# An antibody Fv against a LysR-type helix-turn-helix protein

The target was an HTH lysR-type domain-containing protein from Gammaproteobacteria: MKLQQLRYIWEVNRHNLNVSATAQSLFTSQPGISKQIRLLEDELGVEIFARSGKHLTRVTPAGQSIIDLAGQVLRLTDNIKQVAQGA

The starting binder was an antibody Fv: VH: EVQLVESGGGLVKPGGSLRLSCAASGFTSSISYSHWVRQAPGKGLEWVSSIQNIVAITYYADSVKGRFTISRDNSGNSLFLQMNSLRVEDTAVYYCARTDYDEDGRSGYDKTINWGQGTLVTVSS VL: QSVLTQTPSASGTPGQRVTISCSGSRSNIGYTDVYWFQQFPGAAPQLLIYRNNKRHSGVPARFSGSKSDTSASLAISGLRSEDEAHYYCAAYDYTNFDLVFGGGTKVTVL

In silico complex, binder last:
């Protein structure tokens, strides 16, 4: 499990499941985000997002809690950086 | 529709203890967090404590750390606040509040917050 | 005191538009969703707006929410006497994973 994957699911949710808008916001590619989300879902054994074709339609029940916890993990990584700065 | 009912408030002397309960009834949605929020007479809302539904991580305001303990039962239908070493400044109406995921699941991540009616805690000598 | 900063009061005559501001930081409003609550004297708070701009069930269309960067607004168009209440903004703050509130805005209908 990669911190980048947790960032992607967090930001996709904040962009209302719009992967293209997320890619623009993160200065990366839509296929790259989609691939990393699929890899995370495969590792966890659950879908985080429901799909219709190539479009994300909703957050799954499992995805709700996973995204919430991802946001907390990402914030704790920022706290680690702040401790290193001695703030 | 979820209804939240607090109980256990009352008059207590400084240094005393109280245990608050919150019972949920009605249709049960997917819970994100449960909260205690208080409001001193004539003052605004002040967050006190929260518990995360899945992993039961607890969070406390600095003003209550070490004195208050939030807990819930295994079903998630009851929420508790054990209040020890009470101080006059703990005098407030204590609300049970709950953050729930939207039941219809349309977007899948909409969250609402529901409130109980509150229970009064008065800390006075 | 309050983590989120609200204007302490606002007023208008019936039919006017009243706007309430709420200012936070990147760790709360800039990171998570904004909620607005309405509280009448002697009553519990009630959910008005969730997810920045969505009205809760039964909330009149004259209430609208918005968010920009680390700030949020609640607007009441067509102000009515029954809108006289305290209004609180709130957001989850991911610095310490707490729910943070504004100090409240008393809306007075003249």
């Amino acid at each position: 499990m990669k911190l980048q994957q947790l960032r992607y699911i967090w930001e996709v949710n904040r962009h209302n499941l719009n992967v293209s808008a997320t890619a623009q916001s993160l200065f990366t590619s839509q296929p790259g985000i989609s691939k990393q989300i699929r890899l995370l879902e495969d590792e966890l054994g659950v879908e985080i997002f429901a799909r219709s074709g190539k479009h994300l339609t909703r957050v799954t029940p499992a995805g709700q809690s996973i995204i919430d916890l991802a946001g907390q993990v990402l914030r704790l990584t920022d706290n680690i950086k702040q401790v290193a700065q001695g703030a | 529709e979820v209804q939240l009912v607090e109980s256990g408030g009352g008059l207590v002397k400084p240094g005393g203890s109280l245990r608050l309960s919150c019972a949920a009834s009605g249709f049960t949605s997917s819970i994100s967090y449960s909260h205690w929020v208080r409001q001193a007479p004539g003052k605004g809302l002040e967050w006190v404590s929260s518990i995360q539904n899945i992993v039961a991580i607890t969070y406390y305001a600095d003003s209550v750390k070490g004195r208050f303990t939030i807990s819930r039962d295994n079903s998630g239908n009851s929420l508790f606040l054990q209040m020890n070493s009470l101080r006059v400044e703990d005098t407030a109406v204590y609300y049970c509040a709950r953050t729930d995921y939207d039941e219809d699941g349309r977007s899948g991540y909409d969250k609402t917050i529901n409130w109980g009616q509150g229970t009064l805690v008065t800390v006075s000598s | 005191q309050s983590v989120l900063t609200q204007t302490p009061s606002a007023s208008g005559t019936p039919g006017q538009r009243v706007t309430i501001s709420c200012s936070g930081s990147r760790s709360n409003i800039g990171y998570t969703d904004v909620y607005w609550f309405q509280q009448f004297p002697g009553a519990a708070p009630q959910l008005l707006i969730y997810r920045n701009n969505k009205r809760h069930s039964g909330v009149p269309a004259r209430f609208s929410g918005s968010k920009s960067d680390t700030s949020a607004s609640l607007a009441i168009s067509g102000l009515r006497s029954e809108d006289e209440a305290h209004y609180y903004c709130a957001a989850y703050d991911y610095t310490n994973f707490d729910l943070v509130f504004g100090g409240g805005t008393k809306v007075t209908v003249l």

The site centered on the target helix running through Q64, D68, Q72 and R75, flanked by W10, R14 and the strand residue V59. Binder residues are marked HC (heavy chain) or LC (light chain), unmarked residues belong to the target, and numbering is sequential along each chain.

All structures and binding changes were predicted by computation, and none was confirmed by measurement. Each mutant was built on and compared with the baseline, the best design up to that point.

## HC CDR3 between N13 and D68

HC Y109R replaced a tyrosine that packed against N13, V59, Q64, I67 and D68 and hydrogen-bonded to D68. With it introduced, predicted affinity held about steady, and the baseline stayed. The arginine lay against N13 and R14, bonding to N16 and the R14 backbone, so new contacts may have offset those lost.

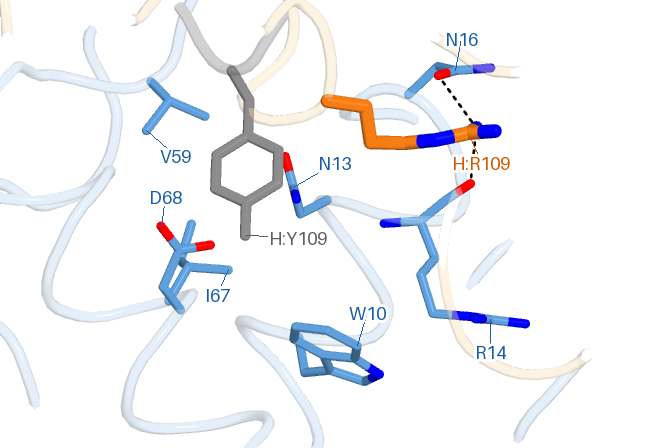
HC Y109R near N13, R14, N16 and D68, with the old side chain gray, the new one orange and target residues blue. Each close-up shows one of several predicted models, with close polar atoms joined by dashes; only those that persist from model to model count as bonds in the text.

HC Y109G removed the same ring altogether. The modelled binder held the target about as firmly, and the baseline again stayed. Glycine only grazed N13, V59 and Q64. Together, these mutants suggested that the tyrosine contributed less than its contacts implied.

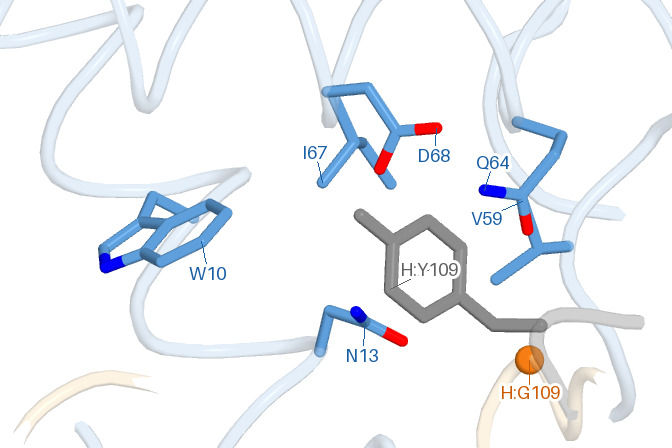
HC Y109G near N13, V59, Q64 and D68.

## The central helix and its margins

LC Y94R changed a CDR3 tyrosine nestled against W10, G71, Q72 and R75. The mutant showed reduced predicted binding and was dropped. It could not be placed reliably on the target, but losing a flat ring and adding positive charge near R75 were plausible costs.

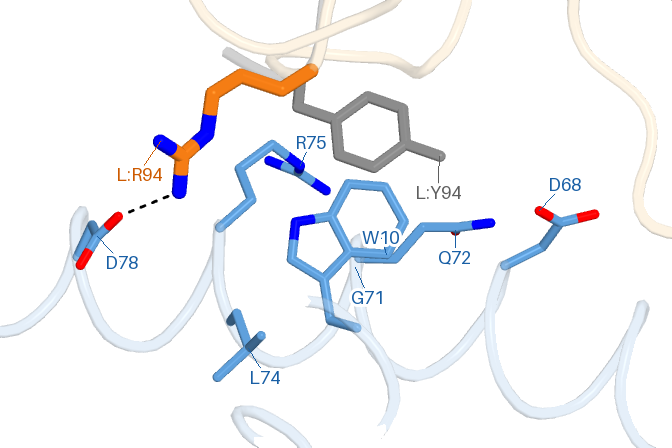
LC Y94R near W10, G71, Q72 and R75.

HC G105W altered a CDR3 glycine with no lasting target contact. Relative to the baseline, it weakened the predicted association and left the binding mode uncertain. Lost contacts could not explain this, though the loop may have needed glycine's flexibility or small size.

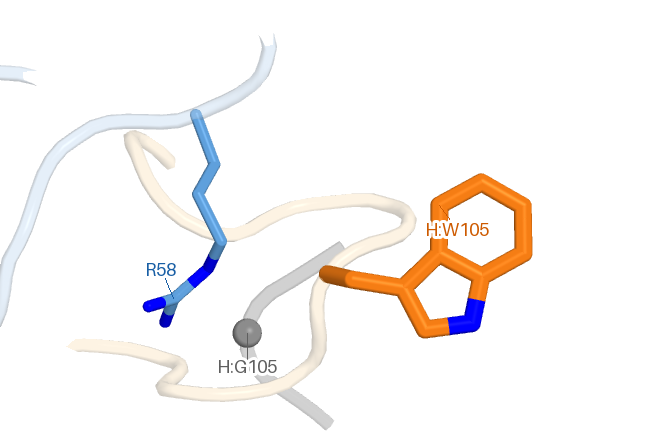
HC G105W near R58.

HC Y101D replaced a tyrosine that rested on Q64 and hydrogen-bonded to its backbone and to D68. Its computed affinity trailed the baseline's, and no dependable pose emerged. Aspartate probably gave up that packing while bringing a like charge toward D68.

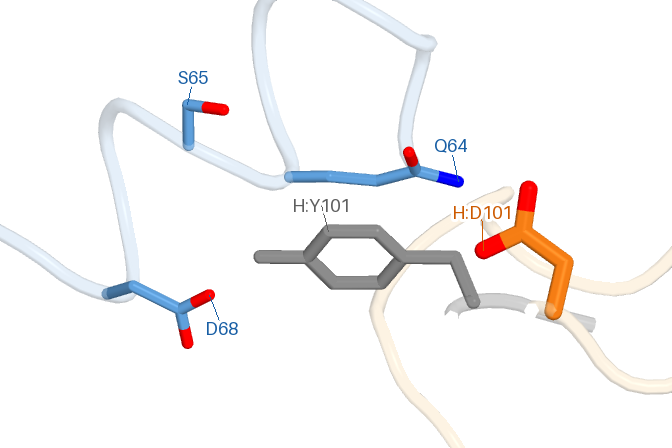
HC Y101D overlaid on the earlier design's pose, near Q64, S65 and D68.

HC I57D changed a CDR2 isoleucine that had no consistent target contact. Predicted affinity fell, so the starting design remained the baseline. With the mutant's position unresolved, the contacts offered no explanation, although a charge in place of a hydrophobic group can be costly to bury.

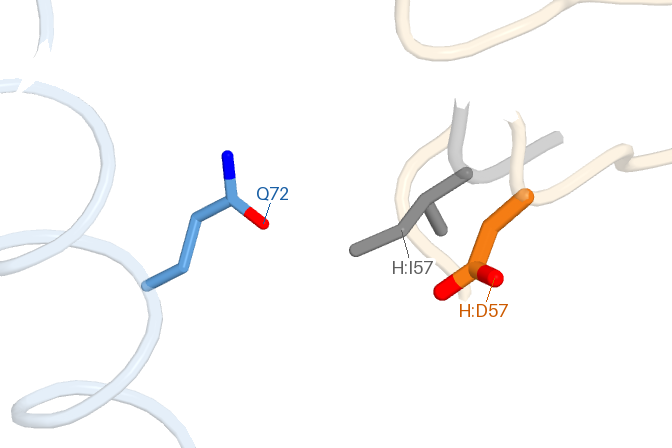
HC I57D near Q72.

## LC CDR1 beside W10 and R14

LC T32D replaced a threonine that made no stable contact with the target. The binder was predicted to hold the target more firmly, and this became the baseline. The aspartate formed a salt bridge with R14, the likely source of the gain. Meanwhile, HC Y109 shifted from V59 and Q64 toward N16 and L17.

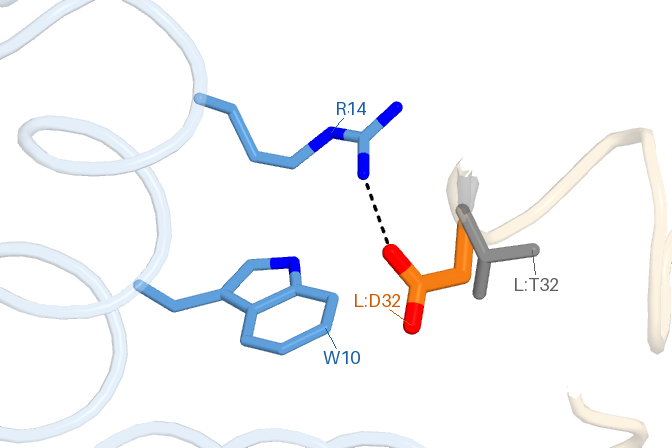
LC T32D near W10 and R14.

LC Y31V shortened a tyrosine that packed on W10, G71 and R75 and hydrogen-bonded to the backbones of the latter two. The mutant showed reduced modelled binding, lacked a trustworthy pose and was set aside. Valine was probably too short to fill that space, and it had no hydroxyl to offer.

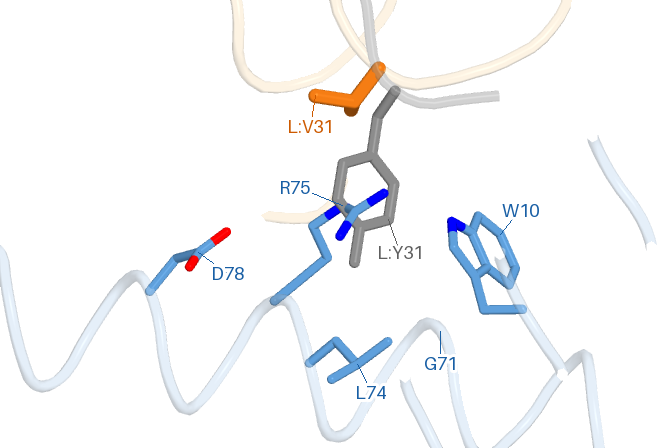
LC Y31V near W10, G71 and R75.

## Loops across both chains

In HC Y109G + HC I113F + LC K54E + LC H56P, only the tyrosine had been touching the target consistently, at N16 and L17. The combination greatly weakened the predicted association, gave no clear pose and was discarded. HC Y109G alone had been tolerated on the earlier baseline, which cast suspicion on the other mutations without isolating any.

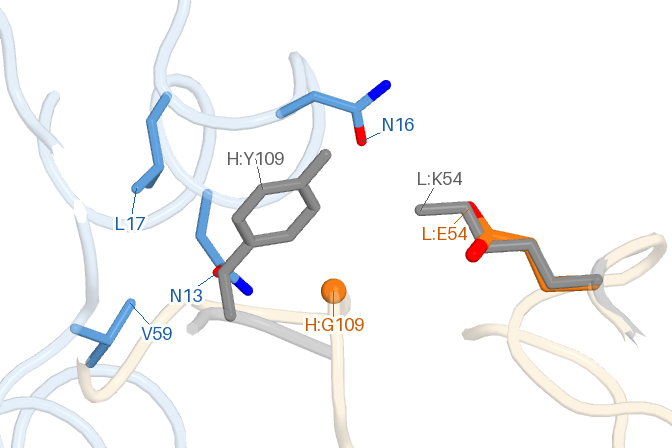
HC Y109G + LC K54E overlaid on the earlier design's pose, near N13, N16, L17 and V59.

LC F97Q replaced a CDR3 phenylalanine lying against Q72. Its predicted affinity trailed far behind the baseline's, and it was not kept. No convincing complex was modelled, but a flexible, polar amide was probably a poor substitute for a nonpolar ring against the helix.

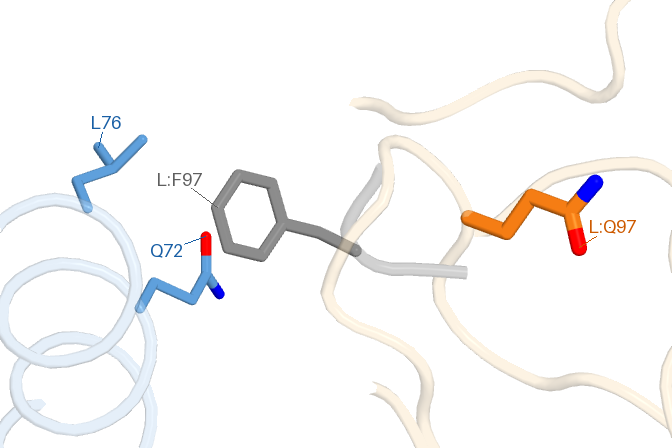
LC F97Q overlaid on the earlier design's pose, near Q72 and L76.

HC S30Y + HC Y101K + HC G108N + LC D32S changed a serine hydrogen-bonded to Q64, a tyrosine packed on Q64, a glycine paired backbone to backbone with V59, and the aspartate bridging to R14. Computed affinity fell sharply, and the baseline stood. The pose was uncertain and blame could not be divided, though the mutant had lost both the acid facing R14 and the ring on Q64.

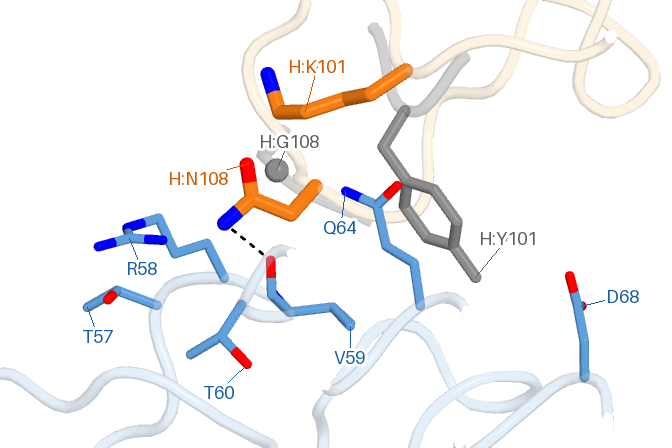
HC G108N + HC Y101K near R58, V59, Q64 and D68.

## LC CDR3 along Q72 and R75

LC T95D replaced a threonine that by then only brushed R75. The modelled binder held the target more firmly, and the mutation joined LC T32D in the baseline. The aspartate made a salt bridge with R75 and a hydrogen bond to N79, so charge pairing again seemed responsible. HC S107 and HC G108 also gained backbone hydrogen bonds to V59 and Q64, respectively.

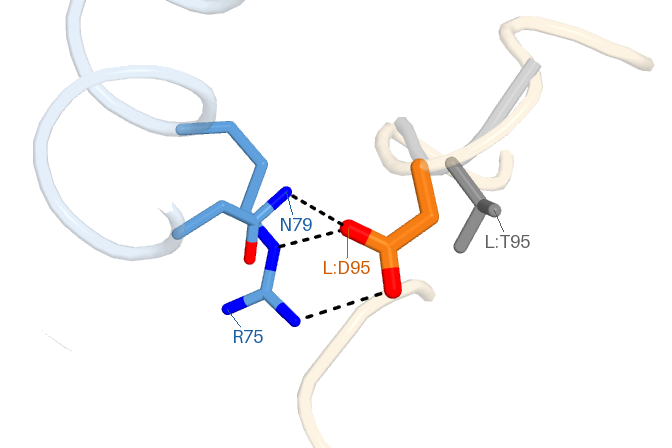
LC T95D near R75 and N79.

LC F97Y added a hydroxyl to the ring resting on Q72. This mutant showed reduced predicted binding and was not retained. The ring still met Q72, but those HC S107 and HC G108 bonds disappeared, while HC Y109 moved toward I67 and D68. Taken with the glutamine mutant, this suggested a preference for a wholly nonpolar ring.

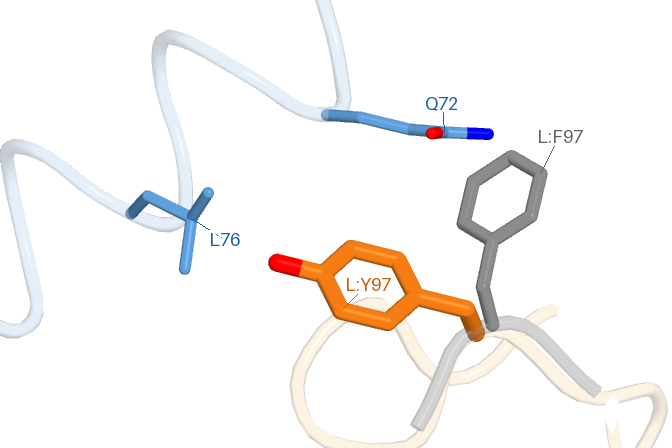
LC F97Y near Q72 and L76.

## HC CDR2 and the surrounding loops

In HC I31D + HC I54F + HC E103T + LC Y92K, only HC I54 had a steady target contact, packing on S65. The combination strengthened the predicted association and became the baseline. HC F54 covered P61 and A62, HC D31 grazed Q64, LC K92 grazed D68 and Q72, and HC T103 had no lasting contact. HC Y33 also switched its hydrogen bond from Q72 to D68. Added nonpolar packing may have helped, but no single mutation could be credited.

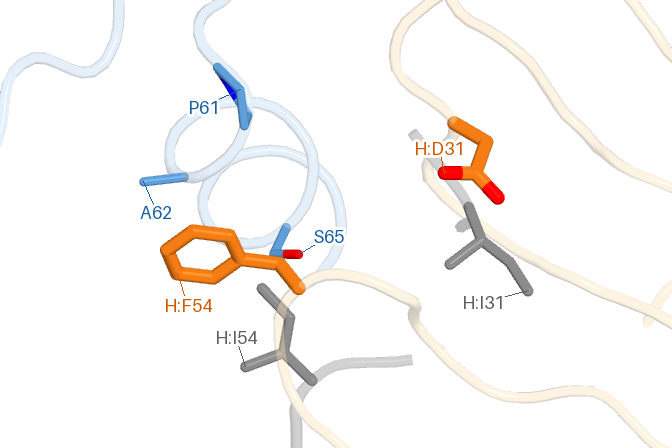
HC I54F + HC I31D near P61, A62 and S65.

LC D98L replaced a CDR3 aspartate with no regular target contact. Its computed affinity fell short of the baseline's, so the aspartate stayed. Leucine did not engage the target either, leaving the loss unexplained by contacts.

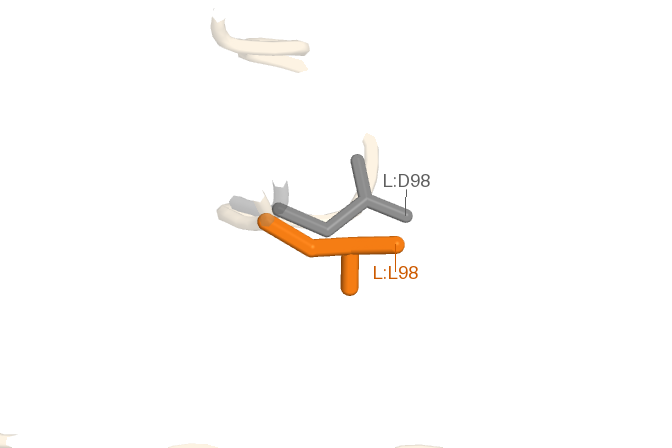
LC D98L, with no target residue close enough to be drawn.

HC Q52R + HC F54L + HC D104G + HC Y109G changed a glutamine packed on S65, the ring over P61 and A62, an aspartate without steady contact, and the tyrosine against N16 and L17. Predicted affinity dropped steeply, and the baseline was kept. HC R52 formed a salt bridge with D68, bonded to the S65 backbone and packed on L69. However, HC L54 lost hold of the target, neither glycine made firm contact, and HC Y59 lost its bond to Q72. These losses may together have outweighed the new salt bridge.

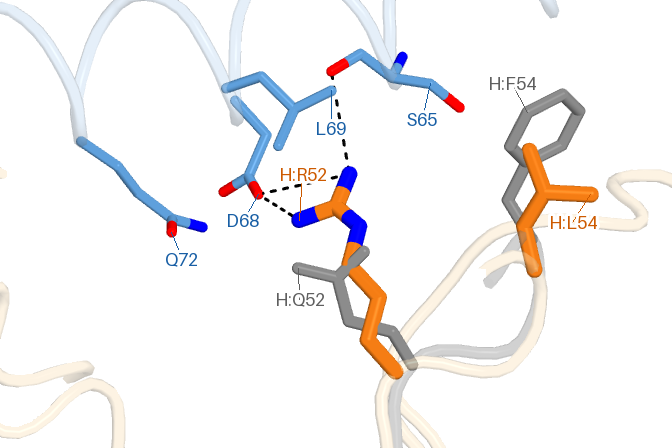
HC Q52R + HC F54L near S65, D68, L69 and Q72, with the old binder overlaid on the new pose.

## The interface as a whole

The best design carried HC I31D + HC I54F + HC E103T + LC T32D + LC Y92K + LC T95D: VH: EVQLVESGGGLVKPGGSLRLSCAASGFTSSDSYSHWVRQAPGKGLEWVSSIQNFVAITYYADSVKGRFTISRDNSGNSLFLQMNSLRVEDTAVYYCARTDYDTDGRSGYDKTINWGQGTLVTVSS VL: QSVLTQTPSASGTPGQRVTISCSGSRSNIGYDDVYWFQQFPGAAPQLLIYRNNKRHSGVPARFSGSKSDTSASLAISGLRSEDEAHYYCAAKDYDNFDLVFGGGTKVTVL

It was predicted to bind far better than the starting design, with moderate confidence in the modelled interface.

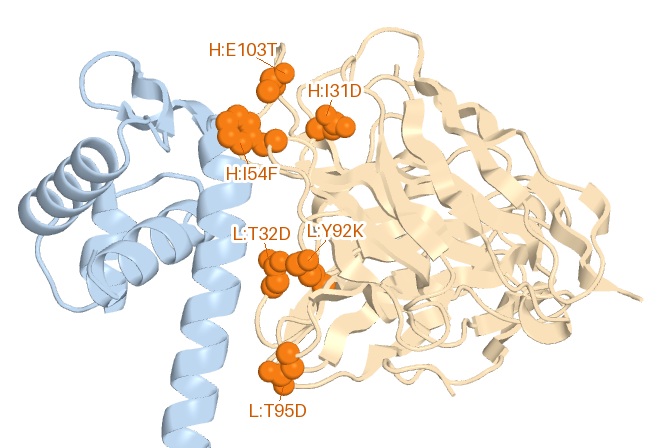
The final complex, with the target pale blue, the binder pale orange and side chains that differ from the start as orange spheres.

The predictions favored acidic side chains at LC 32 and LC 95, facing R14 and R75. They also favored aromatic packing: tyrosines at LC 31 and LC 94 around W10, G71 and R75, tyrosine at HC 101 on Q64, and phenylalanine at LC 97 on Q72. Phenylalanine at HC 54 suited P61 and A62, though it was never tested alone. HC 109 was permissive in the starting design.

The predictions disfavored trading the tested LC rings or HC Y101 for small, polar or charged residues. Acid at HC 57, tryptophan at HC 105 and leucine at LC 98 also fared worse, so a lack of direct contact did not make a position free to change.